Changing a helical binder's grip on a MoaD/ThiS family protein

The target is a MoaD/ThiS family protein from Eubacteriales, possibly one domain of a longer chain: MVSVKLFGALRLRSGLKEYQLEARNLTELFSQLAELSAHTGMEQVTVRELRSCIISINGKQCGPRHALRDGDAVVLLTPASGG
The binder is a 67-residue minibinder, and this is its starting sequence: QSVTELLEIAKLEAESEMEYQARWERIVRRFFRENAGYYSSEQSFDIYMRLAEIGRAALDEIEARNA

Backbone model:
Amino acid sequence: MVSVKLFGALRLRSGLKEYQLEARNLTELFSQLAELSAHTGMEQVTVRELRSCIISINGKQCGPRHALRDGDAVVLLTPASGG
Amino acid sequence: QSVTELLEIAKLEAESEMEYQARWERIVRRFFRENAGYYSSEQSFDIYMRLAEIGRAALDEIEARNA
């Protein structure tokens, strides 16, 4: 299981907040989050949008296809609005 | 006023999650603008992560307060 938390505007727009999910890499995690967003009653998000986030795994910035291990803590940050 | 003090005030004053998030974005953007060139990329990421966690916790508190 990995934990994932979403922050900022993406959290508010999508209704996605915090989850414990099985995923071997960020691509699998994002596919599950995109599917979950269809059921929040708010704006559905895509894998492409999720890959565009600032991504942290265990406090370190990582690329959008990084591998995952059990117990990893994933944080997805939307940038402060694109000005 | 430090950035964390400003975020605490925003949490206490905001009437909604959307209002708080808008204030959070302005406060954080101003902080990095005022400190442009002062932090390395790694330091900026670490600071942004800390500010984002403060924002997440504040959004949860505002949601619970307004429930």

Every structure and every binding outcome here comes from a computer model's prediction, not from an experiment.

Where do the two proteins meet? The target offers a greasy surface, with Phe7, Ile54, Val75 and Leu77 on strands and Leu12 on a helix. Around it sit positive charges: Arg11, Lys17 and Lys60. The binder lays two helices here. Helix 2 brings Glu17, Gln21 and Glu25; helix 3 brings Phe45, Tyr48, Met49, Ala52, Arg56, Leu59, Asp60 and Glu63. We change the binder only, and compare each mutant with the best design so far, the parent.

Q: On helix 3, the binder's Phe45 packs against the target's Ile54, Ser56, Lys60 and Gln61, while Glu53 only grazes Phe7. What do Phe45→Ala + Glu53→Gln do to how well the binder recognises the target?

A: Recognition is predicted to suffer, so the parent stays. The model gives neither new side chain a reliable position. Alanine is far smaller than phenylalanine, so lost greasy contact is a likely reason, though the pair was tested together.

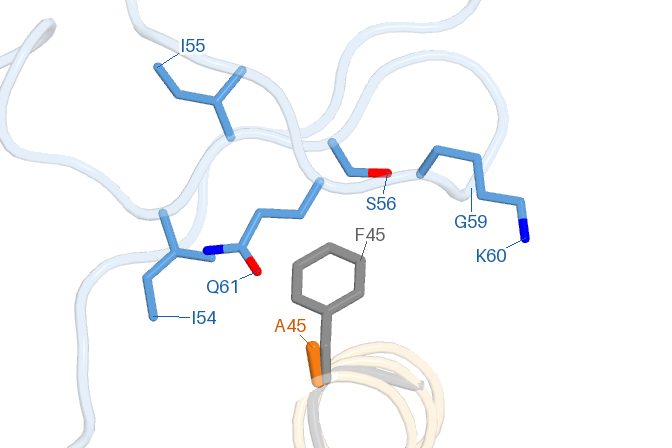
Close-up of Phe45→Ala laid onto the earlier design's pose, old side chain gray, new one orange, and target residues including Ile54, Ser56, Lys60 and Gln61 blue. These views use one predicted model apiece and draw its polar contacts as dashes; the discussion ignores those that don't recur across predictions.

Q: Now helix 2, where Glu17 rests on the target's Leu12 and Glu25 on its Ala80. With Glu17→Val + Glu25→Gln, does the binder become less sticky toward the target?

A: Yes, less sticky, by prediction, and the parent is kept. Neither replacement is placed with confidence. Valine's shorter reach toward Leu12 may matter, but the contacts cannot settle which substitution does the harm.

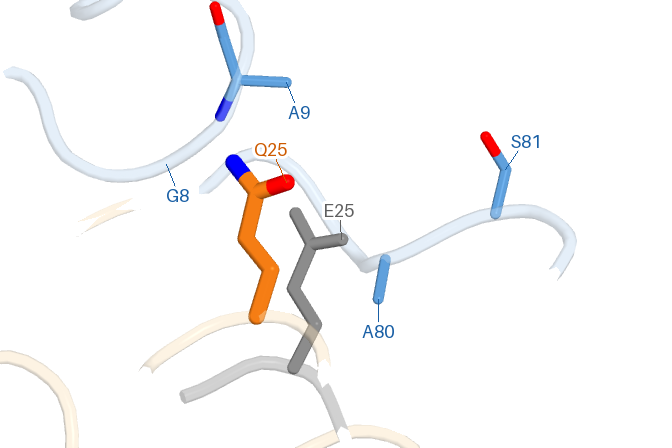
Close-up of Glu25→Gln near the target's Gly8, Ala9, Ala80 and Ser81.

Q: Glu25 touches Ala80, and Glu63, near the end of helix 3, forms a salt bridge with the target's Lys17. In which direction do Glu25→Asn + Glu63→Lys push binding?

A: Downward, the model expects, and the parent remains. The new contacts are uncertain. Lysine at 63 would put positive charge where the target is already positive, which is a plausible cost; asparagine's share is unknown.

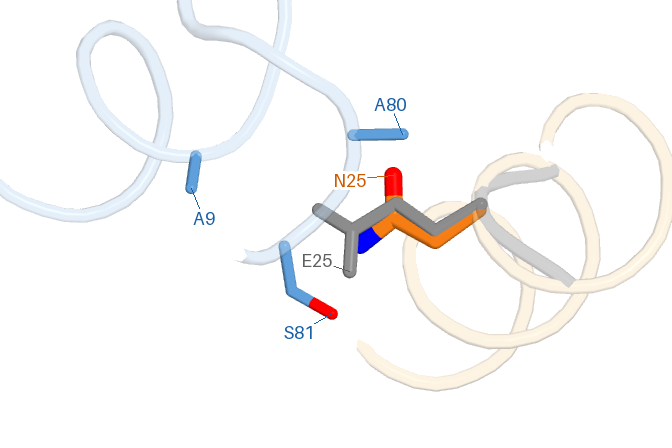
Close-up of Glu25→Asn laid onto the earlier design's pose, near the target's Ala9, Ala80 and Ser81.

Q: Tyr48 packs on the target's Ile54 and Leu77, and its side chain hydrogen-bonds to the backbone of Thr78 and Ala80. Glu63 still pairs with Lys17. Sort Tyr48→Phe + Glu63→Trp into one of three bins: stronger binder, weaker binder, or no change.

A: Weaker binder, by prediction; the parent holds its place. Neither new side chain has a dependable pose. Phenylalanine lacks tyrosine's hydroxyl and tryptophan lacks glutamate's charge, so polar contacts on both sides are probably lost.

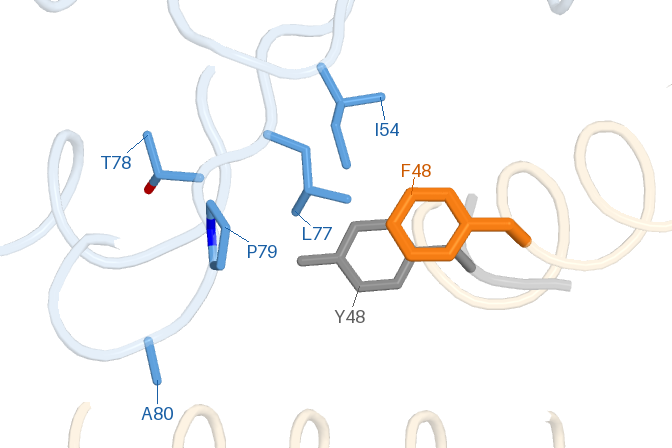
Close-up of Tyr48→Phe near the target's Ile54, Leu77, Thr78, Pro79 and Ala80.

Q: Return to Glu17 and its contact with Leu12, this time changed alone. True or false: Glu17→Leu makes the mutant a weaker binder of the target?

A: False; its predicted binding barely shifts, and the parent is retained. Leu17 still packs on Leu12. The preserved contact probably explains the level result.

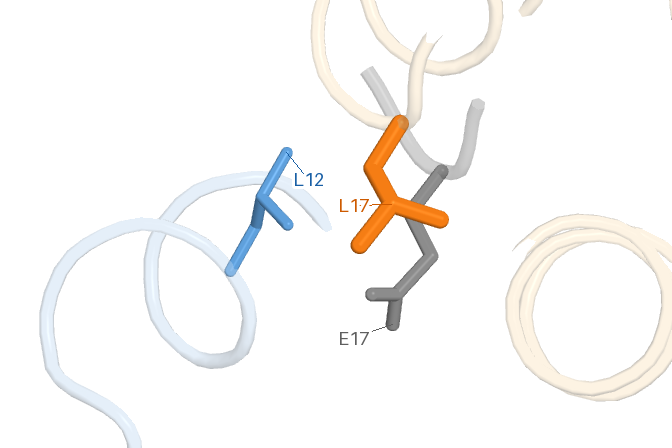
Close-up of Glu17→Leu beside the target's Leu12.

Q: Glu25 lies against Ala80, and Phe45 covers Ile54, Ser56, Lys60 and Gln61. What is the effect of Glu25→Arg + Phe45→Met on recognition?

A: Recognition is expected to suffer, and the parent is unchanged. The model is unsure where either side chain goes. Methionine is greasy but not aromatic, so it may be a poor stand-in for phenylalanine; arginine's part cannot be separated.

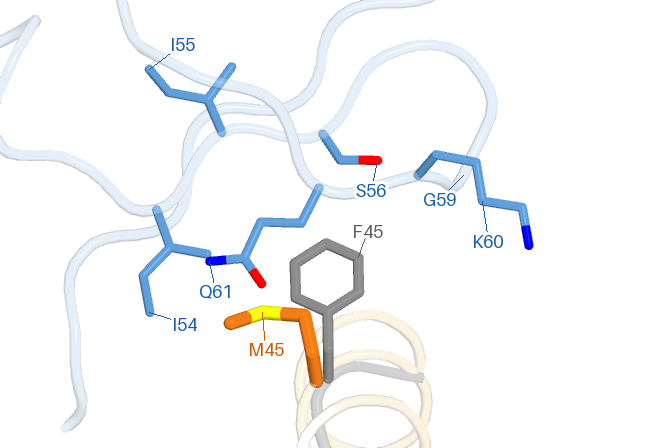
Close-up of Phe45→Met laid onto the earlier design's pose, near the target's Ile54, Ser56, Lys60 and Gln61.

Q: Tyr48 has its packing on Ile54 and Leu77 and its hydrogen bonds to the Thr78 and Ala80 backbone; Glu53 only brushes Phe7. With Tyr48→Gln + Glu53→Lys, does the binder become less sticky?

A: Yes, it is predicted to be less sticky, and the parent survives. No trustworthy new contacts appear. Glutamine is polar but has no aromatic ring, so poorer packing on the greasy strands is a fair guess, with lysine's role left open.

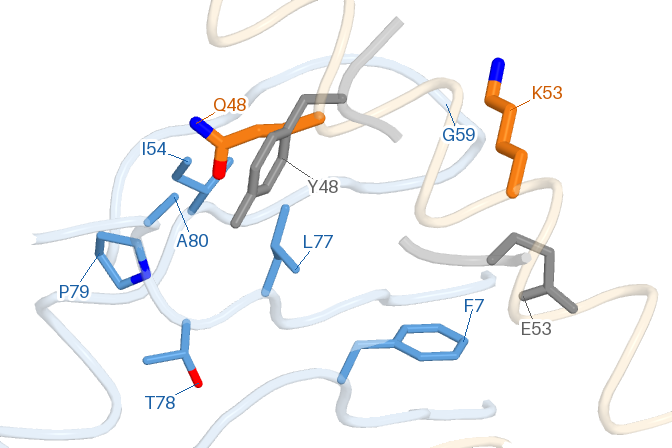
Close-up of Tyr48→Gln and Glu53→Lys near the target's Phe7, Ile54, Leu77, Thr78 and Ala80.

Q: Further along helix 3, Ala52 packs on the target's Phe7. Arg56 packs on Lys5 and Phe7, with its positive charge close to those of Lys5 and Arg11. In which direction do Ala52→Ser + Arg56→Asn push binding?

A: Upward, and by a large predicted margin; this mutant becomes the parent. Ser52 keeps the Phe7 contact. Asn56 packs on Phe7 and hydrogen-bonds to Arg11, while Leu59 now packs on Arg11 and Glu63 forms a salt bridge with it. Relief from like charges probably helps, though the two substitutions arrive together.

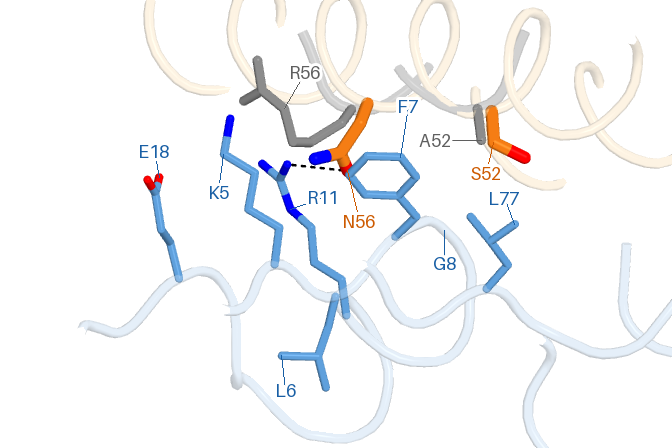
Close-up of Arg56→Asn and Ala52→Ser near the target's Lys5, Phe7 and Arg11.

Q: In this new parent, Gln21 packs on the target's Gly8 and Leu12, while Glu25 makes only faint contact with Ala9, Gly82 and Gly83. Sort Gln21→Met + Glu25→Leu: stronger binder, weaker binder, or no change?

A: Weaker binder, with a large predicted loss; the parent stands. Met21 keeps both contacts, Leu25 packs on Ala80, and Tyr48 gains Thr78. But Met49 loses Ser56, and Asn56 and Glu63 lose their polar contacts with Arg11. Those losses may outweigh the added grease.

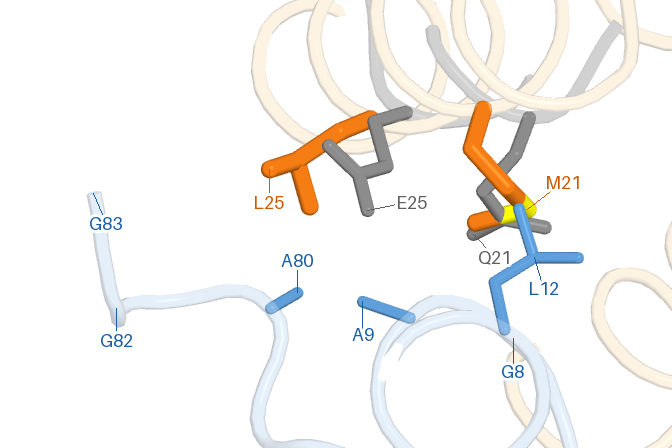
Close-up of Gln21→Met and Glu25→Leu near the target's Gly8, Leu12 and Ala80.

Q: Met49 packs on the target's Ser56, Val75 and Leu77, and Glu63 forms salt bridges with Arg11 and Lys17. True or false: Met49→Gln + Glu63→Tyr makes the binder weaker?

A: True, and much weaker by prediction, so the parent is not replaced. Gln49 hydrogen-bonds to Ser56 and packs on Leu77 but loses Val75. Tyr63 finds no steady partner, and Asn56 and Leu59 lose contacts with Arg11. A polar group on a greasy patch and a missing negative charge are both plausible causes.

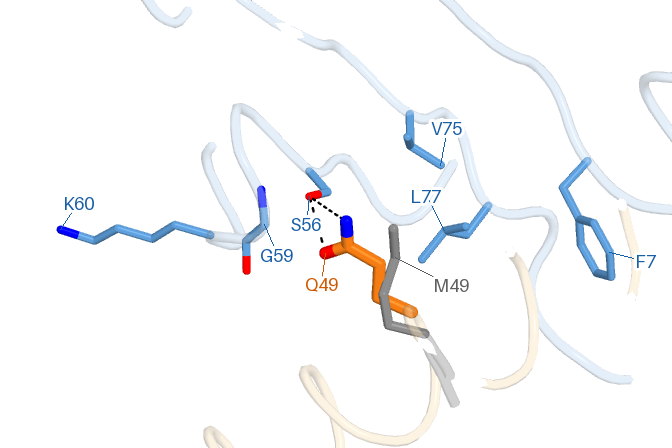
Close-up of Met49→Gln near the target's Ser56, Val75 and Leu77.

Q: Ser44, on helix 3, has no steady contact with the target. What does Ser44→Ala, by itself, do to recognition?

A: Recognition is predicted to improve, and this mutant is the new parent. Ala44 touches nothing on the target either. Elsewhere, the backbone of Asn56 gains a hydrogen bond to Arg11, but the contacts don't show how a change at 44 would bring that about.

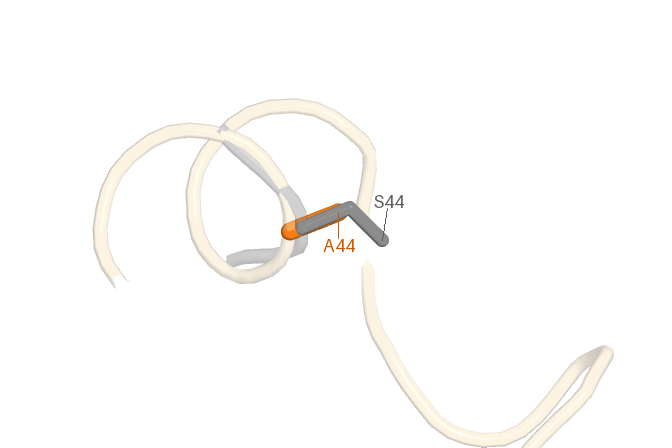
Close-up of Ser44→Ala, with no target residue close enough to be drawn.

Q: Met18, on helix 2, packs on the target's Leu12; Leu59, on helix 3, packs on Arg11 and Leu12. With Met18→Glu + Leu59→Met, is the binder less sticky?

A: Yes, far less sticky in the model's view, and the parent is kept. Both new side chains hold the old contacts, Glu17 gains a salt bridge with Arg11, and Asn56 packs on Arg11. Placing a charge against greasy Leu12 may be costly, but the contact list alone doesn't account for so large a drop.

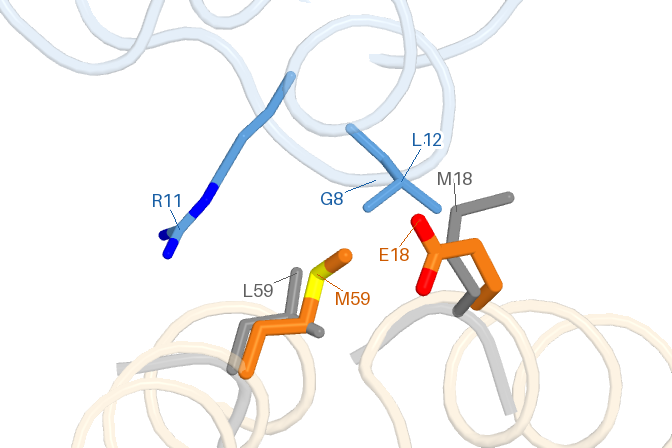
Close-up of Leu59→Met and Met18→Glu near the target's Gly8, Arg11 and Leu12.

Q: Ser52 packs on Phe7. Asn56 packs there too, and hydrogen-bonds to Arg11 through both its side chain and its backbone. In which direction do Ser52→Ala + Asn56→Met push binding?

A: Downward, by prediction, leaving the parent in place. Ala52 still packs on Phe7, and Met56 packs on Lys5 and Phe7. Gln21, Trp24 and Leu59 also gain Phe7, but Gln21 loses Ala9, and Phe45 and Tyr48 lose Ile54. Both hydrogen bonds to Arg11 vanish; methionine's side chain is poorly suited to replace asparagine's, which may be part of the cost.

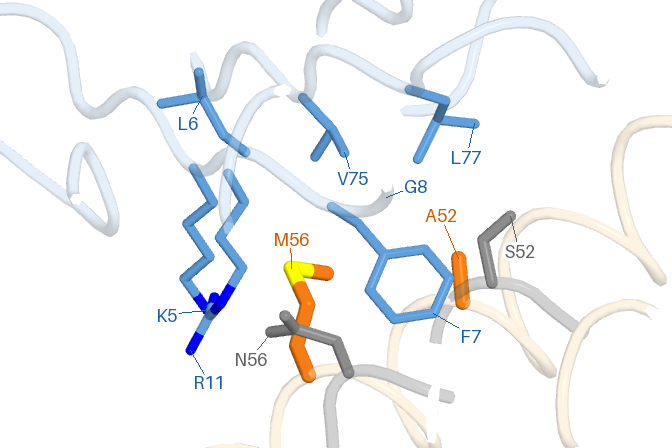
Close-up of Asn56→Met and Ser52→Ala near the target's Lys5, Phe7 and Arg11.

Q: Phe45 keeps its place over Ile54, Ser56, Lys60 and Gln61, and Leu59 its packing on Arg11 and Leu12. Which bin suits Phe45→His + Leu59→Phe: stronger, weaker, or no change?

A: Weaker, by a wide predicted margin; the parent carries on. His45 hydrogen-bonds to Ser56 and packs on Ser56 and Gln61, but loses Ile54 and Lys60. Phe59 adds Gly8 to its packing. Asn56 now packs on Arg11 yet loses both hydrogen bonds to it, and Asp60 loses its salt bridge there. Histidine's greater polarity probably suits the greasy spot less well, though Phe59 may also contribute.

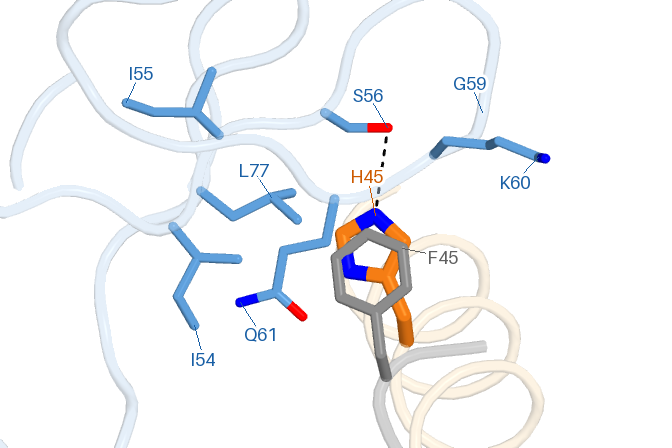
Close-up of Phe45→His near the target's Ile54, Ser56, Lys60 and Gln61.

Q: Trp24 and Ala36, both on helix 2, have no steady contact with the target. True or false: Trp24→Phe + Ala36→Gly makes the binder weaker?

A: False; it is predicted to become a stronger binder, and it takes over as the parent. Phe24 and Gly36 touch nothing steadily either, so the contacts leave the gain unexplained, and the two substitutions cannot be told apart.

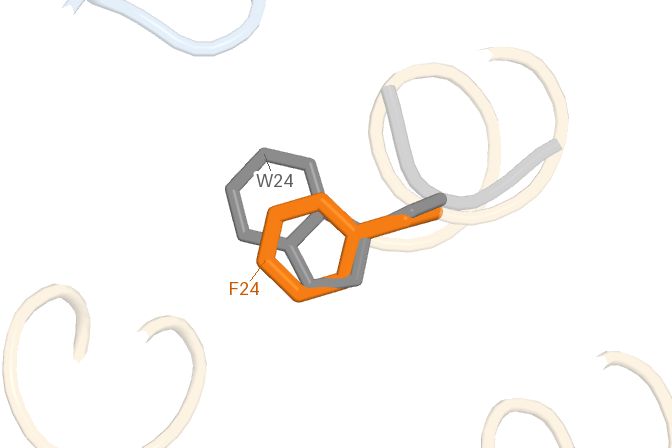
Close-up of Trp24→Phe, with no target residue close enough to be drawn.

Q: Phe45 again, packed on Ile54, Ser56, Lys60 and Gln61, and now changed alone. How does Phe45→Tyr affect recognition?

A: Recognition is predicted to suffer badly, and the parent stays. Tyr45 keeps Ile54, Ser56 and Gln61 and adds a hydrogen bond to Ser56, but loses Lys60. Asn56 packs on Arg11 but loses its backbone hydrogen bond to it; Met49 loses Ser56, and Leu59 loses Arg11. The added hydroxyl probably sits poorly in a greasy contact.

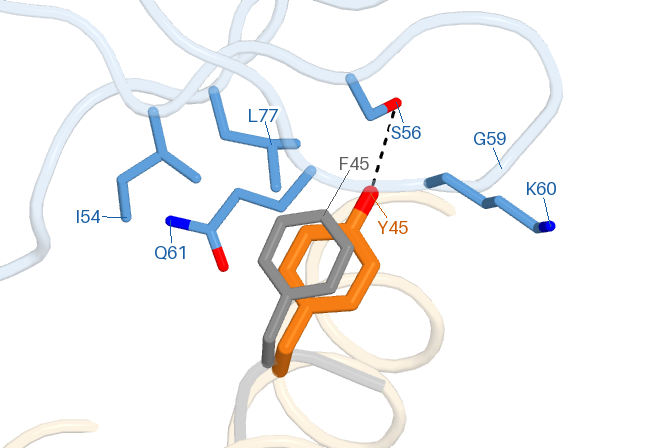
Close-up of Phe45→Tyr near the target's Ile54, Ser56, Lys60 and Gln61.

Q: Glu17 packs on Leu12, and Glu63 forms salt bridges with the target's Arg11 and Lys17. With Glu17→Lys + Glu63→Tyr, does the binder become less sticky?

A: Yes, much less sticky by prediction, and the parent is retained. Neither new side chain is placed reliably. The pair strips two negative charges from a binder surface facing positive residues and adds a positive one, a likely reason for the drop.

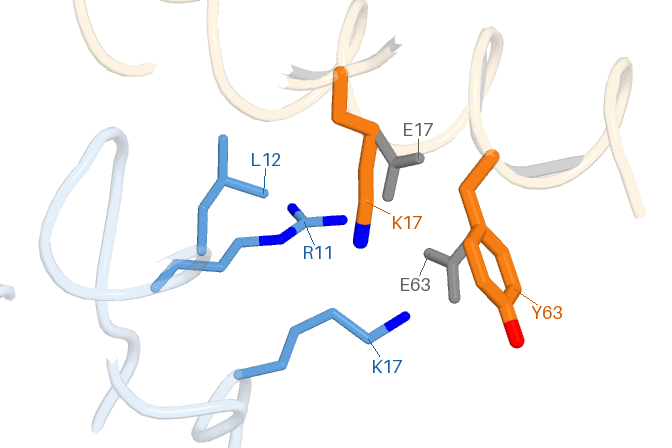
Close-up of Glu63→Tyr and Glu17→Lys laid onto the earlier design's pose, near the target's Arg11, Leu12 and Lys17.

The best design overall carries Trp24→Phe, Ala36→Gly, Ser44→Ala, Ala52→Ser and Arg56→Asn, and is predicted to bind far better than the start: QSVTELLEIAKLEAESEMEYQARFERIVRRFFRENGGYYSSEQAFDIYMRLSEIGNAALDEIEARNA

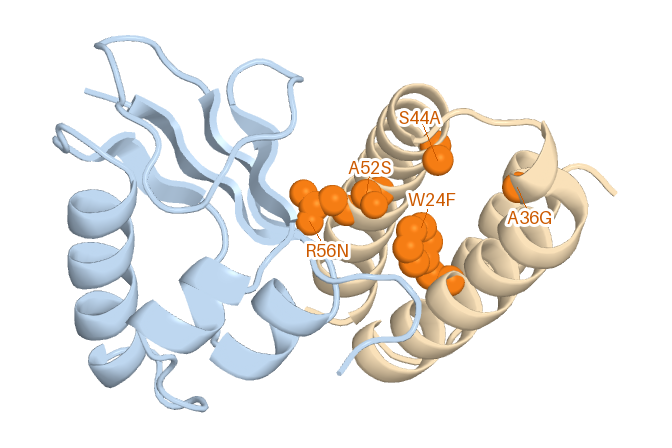
The whole final complex, target pale blue and binder pale orange, with the side chains that differ from the start shown as orange spheres.

So what does this target want from a binder, as far as the predictions go? They favor phenylalanine at 45, over Ile54, Ser56, Lys60 and Gln61: alanine, methionine, histidine and tyrosine all do worse, and tyrosine does so alone. They favor tyrosine at 48, with both ring and hydroxyl, and greasy side chains at 49 and 59, though the alternatives there were tested only in pairs.

Near Arg11 and Lys17, they favor negative charge at 63; lysine, tryptophan and tyrosine all appear in weaker pairs. Asp60, never changed, also forms salt bridges with both in the final model. At 56, a small polar asparagine that can hydrogen-bond to Arg11 looks better than arginine or methionine, again with a partner change at 52 each time.

On helix 2, position 17 accepts leucine without loss, while valine and lysine appear only in weaker pairs. Keeping Met18, Gln21 and Glu25 is the safer choice, since every pair that alters them is predicted to do worse. Avoid extra positive charge near Arg11 and Lys17, and polar replacements on the greasy strands. And leave room for surprise: changes at 44, and at 24 and 36 together, are predicted to help without touching the target at all.